Fitting a nanobody to a cytochrome C biogenesis protein

This site on a cytochrome C biogenesis protein from Eubacteriales mixes aromatic rings and prolines with many charged side chains, spread over helices, strands and loops. A binder has to cover the oily patches while leaving nearby polar groups with either water or a hydrogen-bonding partner. Every structure and binding outcome here is computed, not measured.

The target sequence: MTINVKNVKMELYVPEAYVEPIREALVRIGACRVGNYDHVVSYHSIKGTWRPLENSNPFNGAIGEICCGTEVKMEVRCPVELAESAVNTVKKIHPYEEPVINVIPLLEF

The starting nanobody: QVQLVESGGGLVQAGGSLRLACIASGRTDNIDLNAWFRQAPGKEREFVAAIFWKDDSTYYGESVKGRFTISRDNAKNTVYLQMNRLKPEDTAVYFCAAVELKGPNPVFLQTEIFWGQGTQVTVSS

Predicted starting complex, target first:
């Protein structure tokens, strides 16, 4: 059985100040659209943890210590044909070199 | 620590123009972007525009796209917001912001936002 993926869900983790620039950039390329609505984005504040390892340059916290902080999780729908462009768009704006960007295929019924 | 001072607000008739300026002083070496936000009484703060230092790329809120232009002059440490074809709905306190990177950590909370005091823009019908 072949499963045809038409859309993906993108999950992004961004500092608060980057939410709006990222939303506008994604809208510009045609993501964040559901039917006749654009700018369709869900987001909320999240807490997360991390522990810097050796060879890291921890800005917030010390090597070997578990740190806690907040970010905004953004969730958007994106046509599969735009997914790579959307990921590259986010990477261009995101302040981290290796941002976490989850691209999840969707089943549609 | 960076300090931001806005200027250029005031009263203008609908259809008119204003140019806001935001002058930065103090440390500016790690600023990744500047932005403008606005807040009308009883409403949530609304994103207006952003400009990224690395490539001068710009992003605008939908309500101002095509009418407002953000720019910066690095030599003067100043960010501008050119506001054209102003509408009564643009009436708000406008805040400039600077976002500082706190180092190359791939984990959470790597930025700090610095805010100006705000400048009032009032657009009469």
């Amino acid at each position: 059985m072949t499963i045809n993926v038409k859309n993906v869900k993108m999950e992004l983790y961004v500092p608060e100040a980057y939410v709006e620039p990222i939303r506008e950039a994604l809208v510009r390329i045609g993501a964040c659209r559901v039917g006749n609505y654009d700018h369709v984005v869900s987001y909320h504040s999240i807490k997360g943890t991390w522990r810097p390892l050796e060879n890291s340059n921890p800005f917030n916290g010390a090597i070997g210590e578990i740190c806690c902080g907040t970010e905004v999780k953004m969730e958007v729908r994106c046509p599969v044909e735009l997914a790579e462009s959307a990921v590259n768009t986010v990477k261009k704006i995101h302040p981290y070199e290796e941002p976490v960007i989850n691209v999840i295929p969707l089943l549609e019924f | 620590q960076v300090q931001l001072v806005e200027s250029g607000g005031g009263l203008v008739q609908a259809g008119g123009s204003l140019r806001l300026a935001c002058i930065a002083s103090g440390r500016t070496d790690n600023i990744d972007l500047n932005a403008w936000f606005r807040q009308a009484p009883g409403k949530e703060r609304e994103f207006v525009a952003a400009i990224f230092w690395k490539d001068d790329s710009t992003y605008y809120g939908e309500s101002v796209k095509g009418r407002f232009t953000i720019s910066r002059d690095n030599a003067k440490n100043t960010v501008y917001l050119q506001m054209n074809r102003l509408k009564p709905e643009d009436t708000a306190v406008y805040f400039c912001a600077a976002v500082e990177l706190k180092g190359p950590n791939p984990v959470f909370l790597q930025t700090e936002i610095f805010w100006g005091q705000g400048t009032q823009v009032t657009v009469s019908s």

Numbering runs sequentially along each chain, not by an antibody scheme. Substitutions are always in the binder, and each variant is compared with the parent sequence, the best design so far.

Q: Judge the L33M, I113T variant: does predicted binding to the target drop?

A: No, it climbs. In CDR1, L33 touches only the target's Y18, whereas the longer, flexible methionine also reaches A17 and P21. In CDR3, T113 mostly gives up isoleucine's contact with target A17. Better coverage of the helix may explain the gain, though neither substitution is tested alone. This variant becomes the parent sequence.

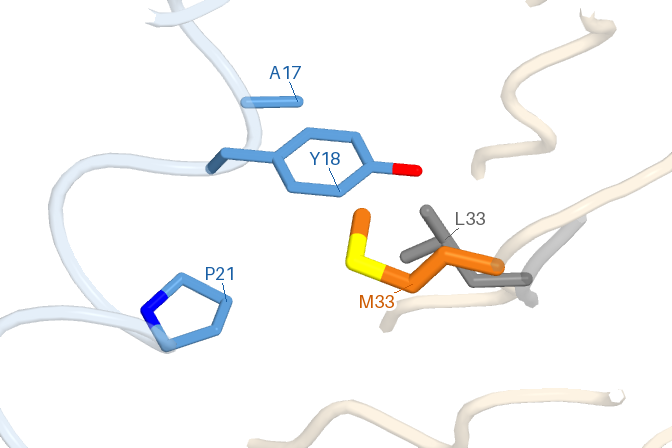
L33M beside target A17, Y18 and P21, with the old side chain gray, the new one orange and target residues blue. These views use one predicted model apiece and draw its polar contacts as dashes; only those that persist from model to model count as bonds in the text.

Q: Could V99W, P106M and F108L, all in CDR3, cost the binder some of its grip?

A: Yes, the predicted grip loosens sharply, and no reliable bound arrangement emerges. In the parent, V99 meets target Y18, P106 meets Y96, and F108 lies across I46, G48, W50 and E71. Tryptophan may be too bulky, but the cause cannot be singled out. The parent stays.

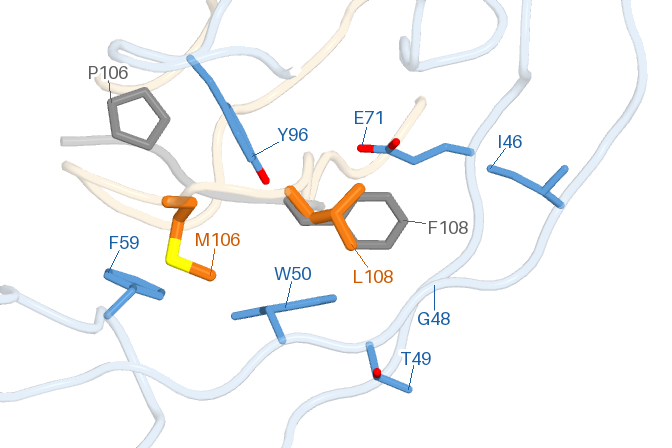
F108L and P106M with target residues including I46, W50, E71 and Y96.

Q: Is the K54Q, V99Q, P106Y variant expected to bind worse?

A: Yes, far worse. In CDR2, glutamine loses K54's hydrogen bond to the target's K92 backbone. Q99 still meets target Y18, but puts a polar amide where a hydrocarbon was, and Y106 trades target Y96 for E98. The parent stays.

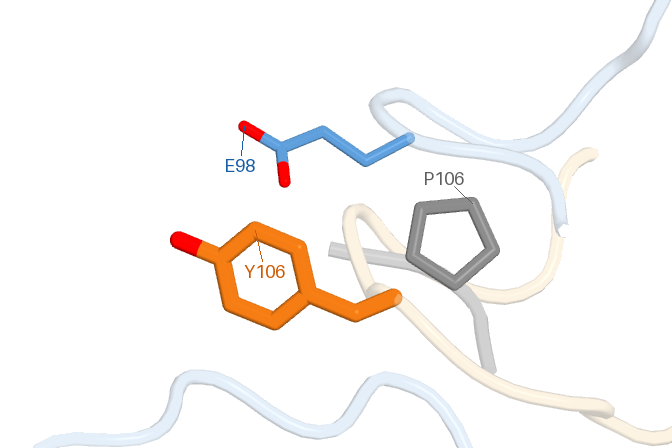
P106Y near target E98, with the old binder laid onto the new pose.

Q: Judge P104R with P106Y: does computed binding drop?

A: No, it holds about steady. R104 rests against target E97, which the proline only grazes, and Y106 again moves from Y96 to E98. Since P106Y is tolerated here, K54Q or V99Q more likely caused the previous loss. With no clear gain, the parent stays.

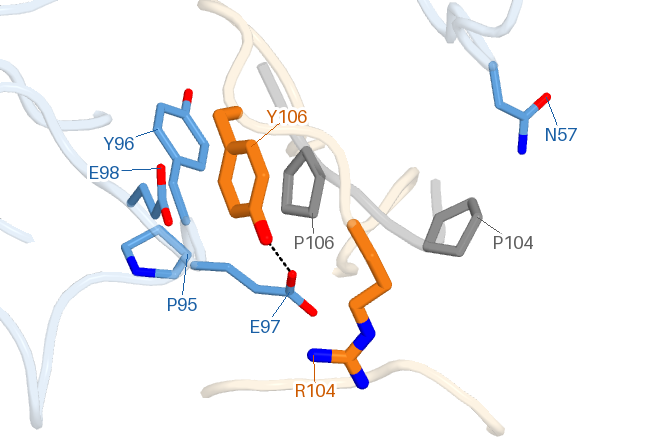
P104R and P106Y near target Y96, E97 and E98.

Q: Could Y59S, N105Q and Q110K weaken the grip?

A: Yes, the modelled grip loosens. Y59 in CDR2 spans the target's E24, A25, R28 and I93, while little serine only reaches P21, hydrogen-bonding to its backbone. The two CDR3 positions make little contact before or after. The binder's T58 and L109 also lose backbone bonds to target R28 and Y96, respectively. The parent stays.

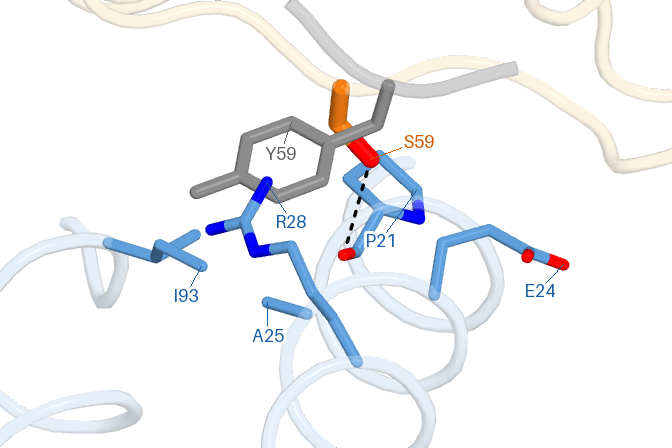
Y59S among target P21, E24, A25, R28 and I93.

Q: Is the K54Y, Y59Q variant predicted to bind worse?

A: Yes, worse. Y54 finds no lasting partner, so the bond to target K92 goes. Q59 touches target P21 and A25 and bonds to the A25 backbone, but leaves E24, R28 and I93. A new hydrogen bond apparently cannot repay the lost ring and lysine. The parent stays.

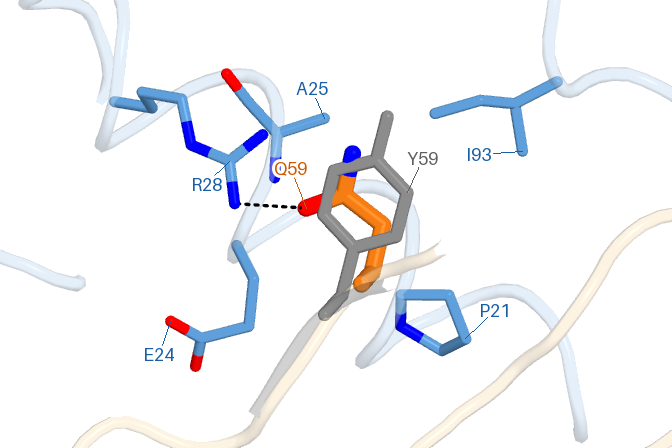
Y59Q beside target P21, A25, R28 and I93.

Q: Judge Y59W, V99W and F108I together: does predicted binding drop?

A: Yes, steeply, and the binder has no dependable placement. The parent's contacts with the target's E24 to R28 stretch, Y18 and W50 are all at stake. V99W appears in both variants that lack a placement, which suggests crowding at Y18, although both also replace F108. The parent stays.

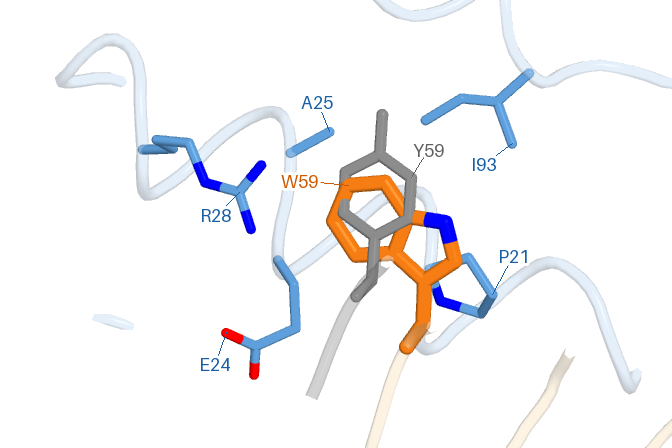
Y59W with target P21, E24, A25, R28 and I93.

Q: Could F52L and P104R cost the binder some grip?

A: No, the computed grip stays much as before. In CDR2, leucine keeps F52's contact with target I93 but loses Y18 and P21. R104 forms a salt bridge with target E97, so gain and loss may cancel. The parent stays.

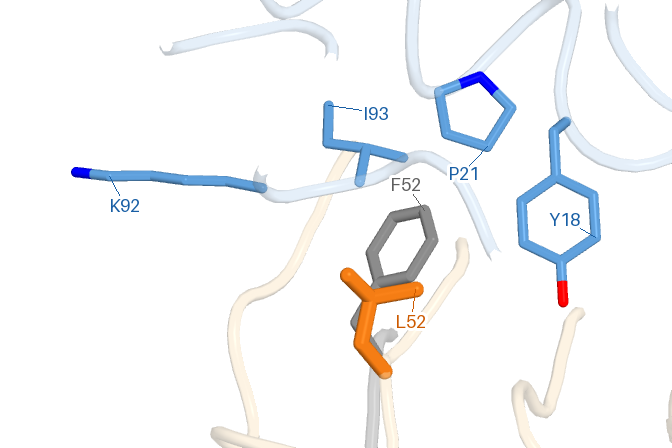
F52L near target Y18, P21 and I93.

Q: Is the V99A, G103N, L109G variant expected to bind worse?

A: No, better. Alanine still touches target Y18, and N103 bonds to the target's N57 backbone, where glycine had no steady contact. G109 gives up leucine's contacts around target W50 and E71 and its backbone bonds to E71 and Y96, bonding to N60 instead. The binder's L101 and Q110 now engage target Y96, and P104 pairs backbone to backbone with E97. CDR3 seems to settle into a better fit, and all three substitutions enter the parent sequence.

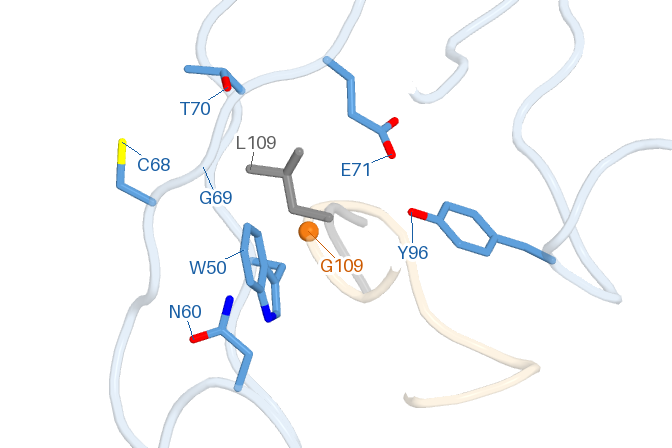
L109G with target residues including W50, N60, E71 and Y96.

Q: Judge A50V, V107I and T111E: does modelled binding drop?

A: Yes, it drops. V50 in CDR2 touches target P21 just as alanine does, and I107 only brushes Y96. E111 keeps target P15 and adds Y18, but loses threonine's hydrogen bond to Y96. Placing a charge against these rings may be costly. The parent stays.

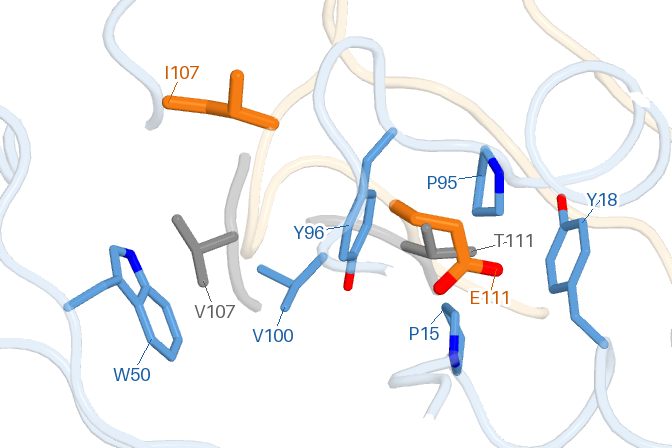
T111E and V107I near target P15, Y18, W50 and Y96.

Q: Could F108G, Q110E and T111V loosen the binder's hold?

A: No, the predicted hold is about unchanged. Glycine abandons most of F108's broad contact with the target's strands, and E110 loses glutamine's bonds to N60 and Y96. V111 replaces a hydrogen bond with nonpolar contact across target P15, P95 and Y96. The contacts do not readily explain why so much loss is tolerated. The parent stays.

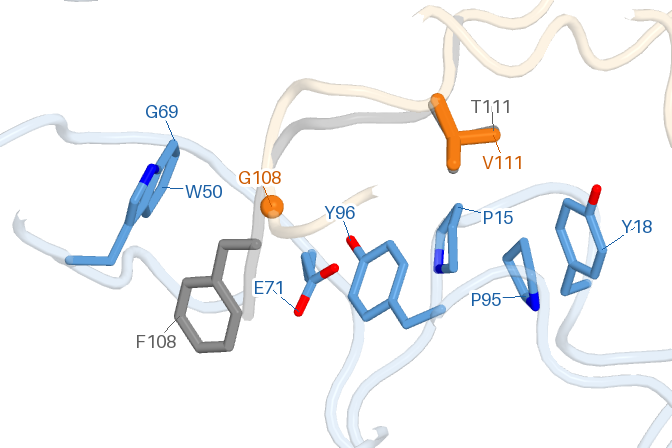
F108G and T111V with target residues including P15, W50, P95 and Y96.

Q: Is the A50I, S57N variant predicted to bind worse?

A: Yes, worse. Binder position 57 has no lasting target contact either way. I50 still meets target P21, but the binder's M33 loses A17 and its F52 loses P21. As with valine, extra bulk at position 50 may displace neighbours. The parent stays.

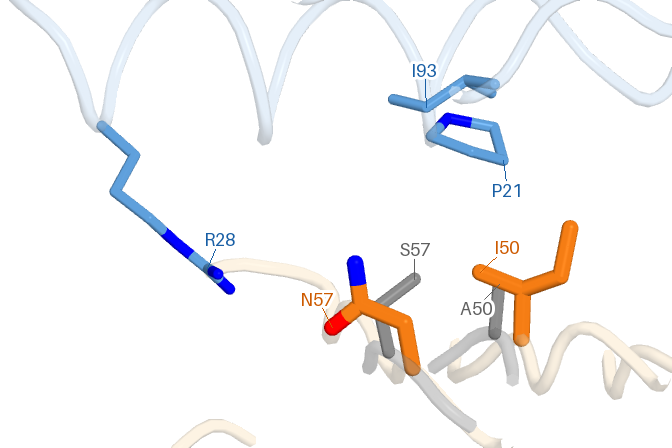
A50I and S57N near target P21, R28 and I93.

Q: Judge D32G with P104V: does computed binding drop?

A: Yes, greatly. D32 in CDR1 hydrogen-bonds to target Y18 and rests against P95, and glycine does neither. V104 exchanges the backbone pairing with target E97 for contact with F59. The binder's K54 also loses its bonds to the K92 and H94 backbones. The parent stays.

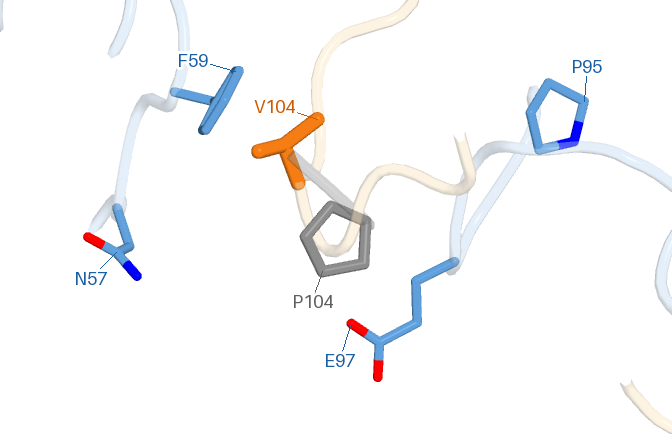
P104V near target N57, F59, P95 and E97.

Q: Could D32E and V107I cost some grip?

A: Yes, the predicted grip loosens. Glutamate keeps the charge but only grazes target Y18, suggesting that the hydrogen bond needs aspartate's shorter reach. I107 gains firmer contact with target V100, yet the pair still falls short. The parent stays.

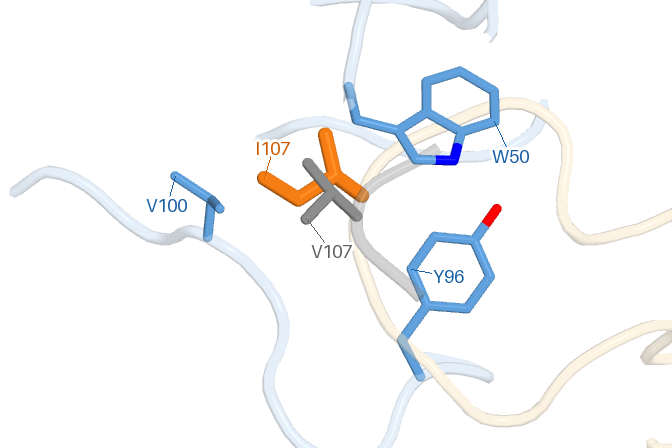
V107I beside target W50, Y96 and V100.

Q: Is the D32G, F108I variant expected to bind worse?

A: Yes, far worse. The bond to target Y18 disappears again, as do both of K54's bonds. I108 keeps target G48, W50 and E71 and adds G69, but loses Y13 and I46. The repeated pattern points toward D32G, without clearing F108I. The parent stays.

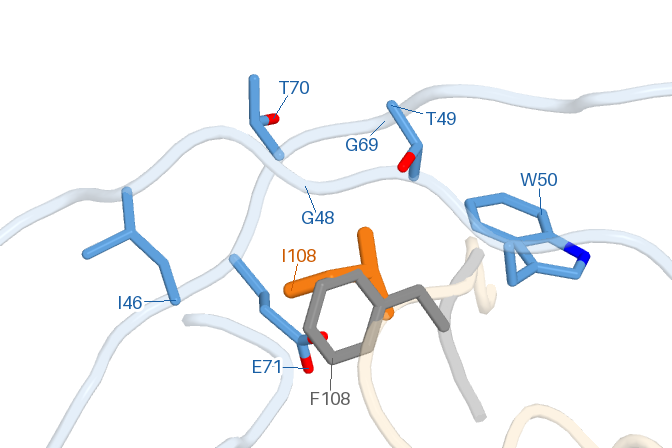
F108I against target I46, G48, W50 and E71.

Q: Judge D32Y, T58Y and G109K: does predicted binding drop?

A: Yes, sharply. Y32 touches target Y18 and P95 without the hydrogen bond, while Y58 keeps the backbone bond to R28. K109 switches its backbone bond from target N60 to E71 and leans on Y96. The binder's R45 loses its salt bridge with E16, and K54 shifts from K92 and H94 to K91, suggesting a disturbed fit. The parent stays.

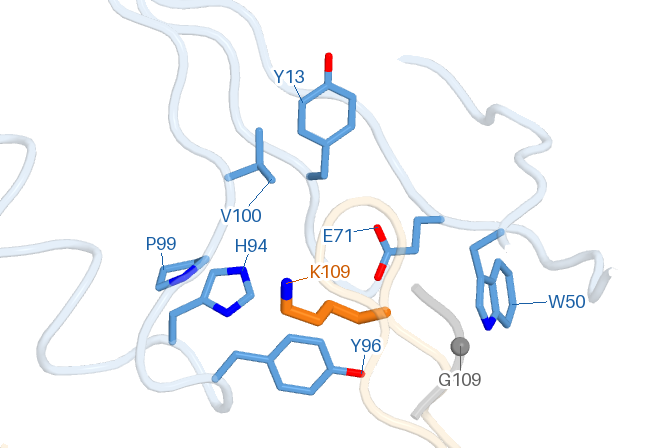
G109K near target residues including W50, E71 and Y96.

The best design overall carries L33M, I113T, V99A, G103N and L109G. It is predicted to bind far better than the start, with a confidently modelled interface.

Its sequence: QVQLVESGGGLVQAGGSLRLACIASGRTDNIDMNAWFRQAPGKEREFVAAIFWKDDSTYYGESVKGRFTISRDNAKNTVYLQMNRLKPEDTAVYFCAAAELKNPNPVFGQTETFWGQGTQVTVSS

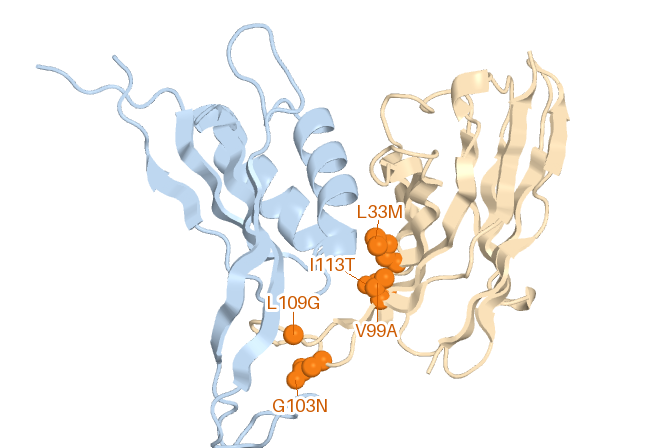
The final complex, with the target pale blue, the binder pale orange and side chains that differ from the start as orange spheres.

What does this target want? Because substitutions came in groups, each lesson is an inference. The predictions favor close coverage of the target's Y18 and P21: aspartate at binder position 32 for the hydrogen bond, methionine at 33, and small alanines at 50 and 99. They favor lysine at 54 to reach the target's K92 and H94 backbones, and tyrosine at 59 to span the helix around A25 and R28. In CDR3, they favor N103 with a flexible G109, in a loop that bonds to target N57, N60, Y96 and E97.

Binder positions 52, 104, 106, 110 and 111 each tolerate some change. F108 covers much surface, yet glycine there is tolerated in one combination, while variants with leucine or isoleucine fare poorly. The predictions argue against replacing D32, K54 or Y59, and against adding bulk at 50, 99 or 107.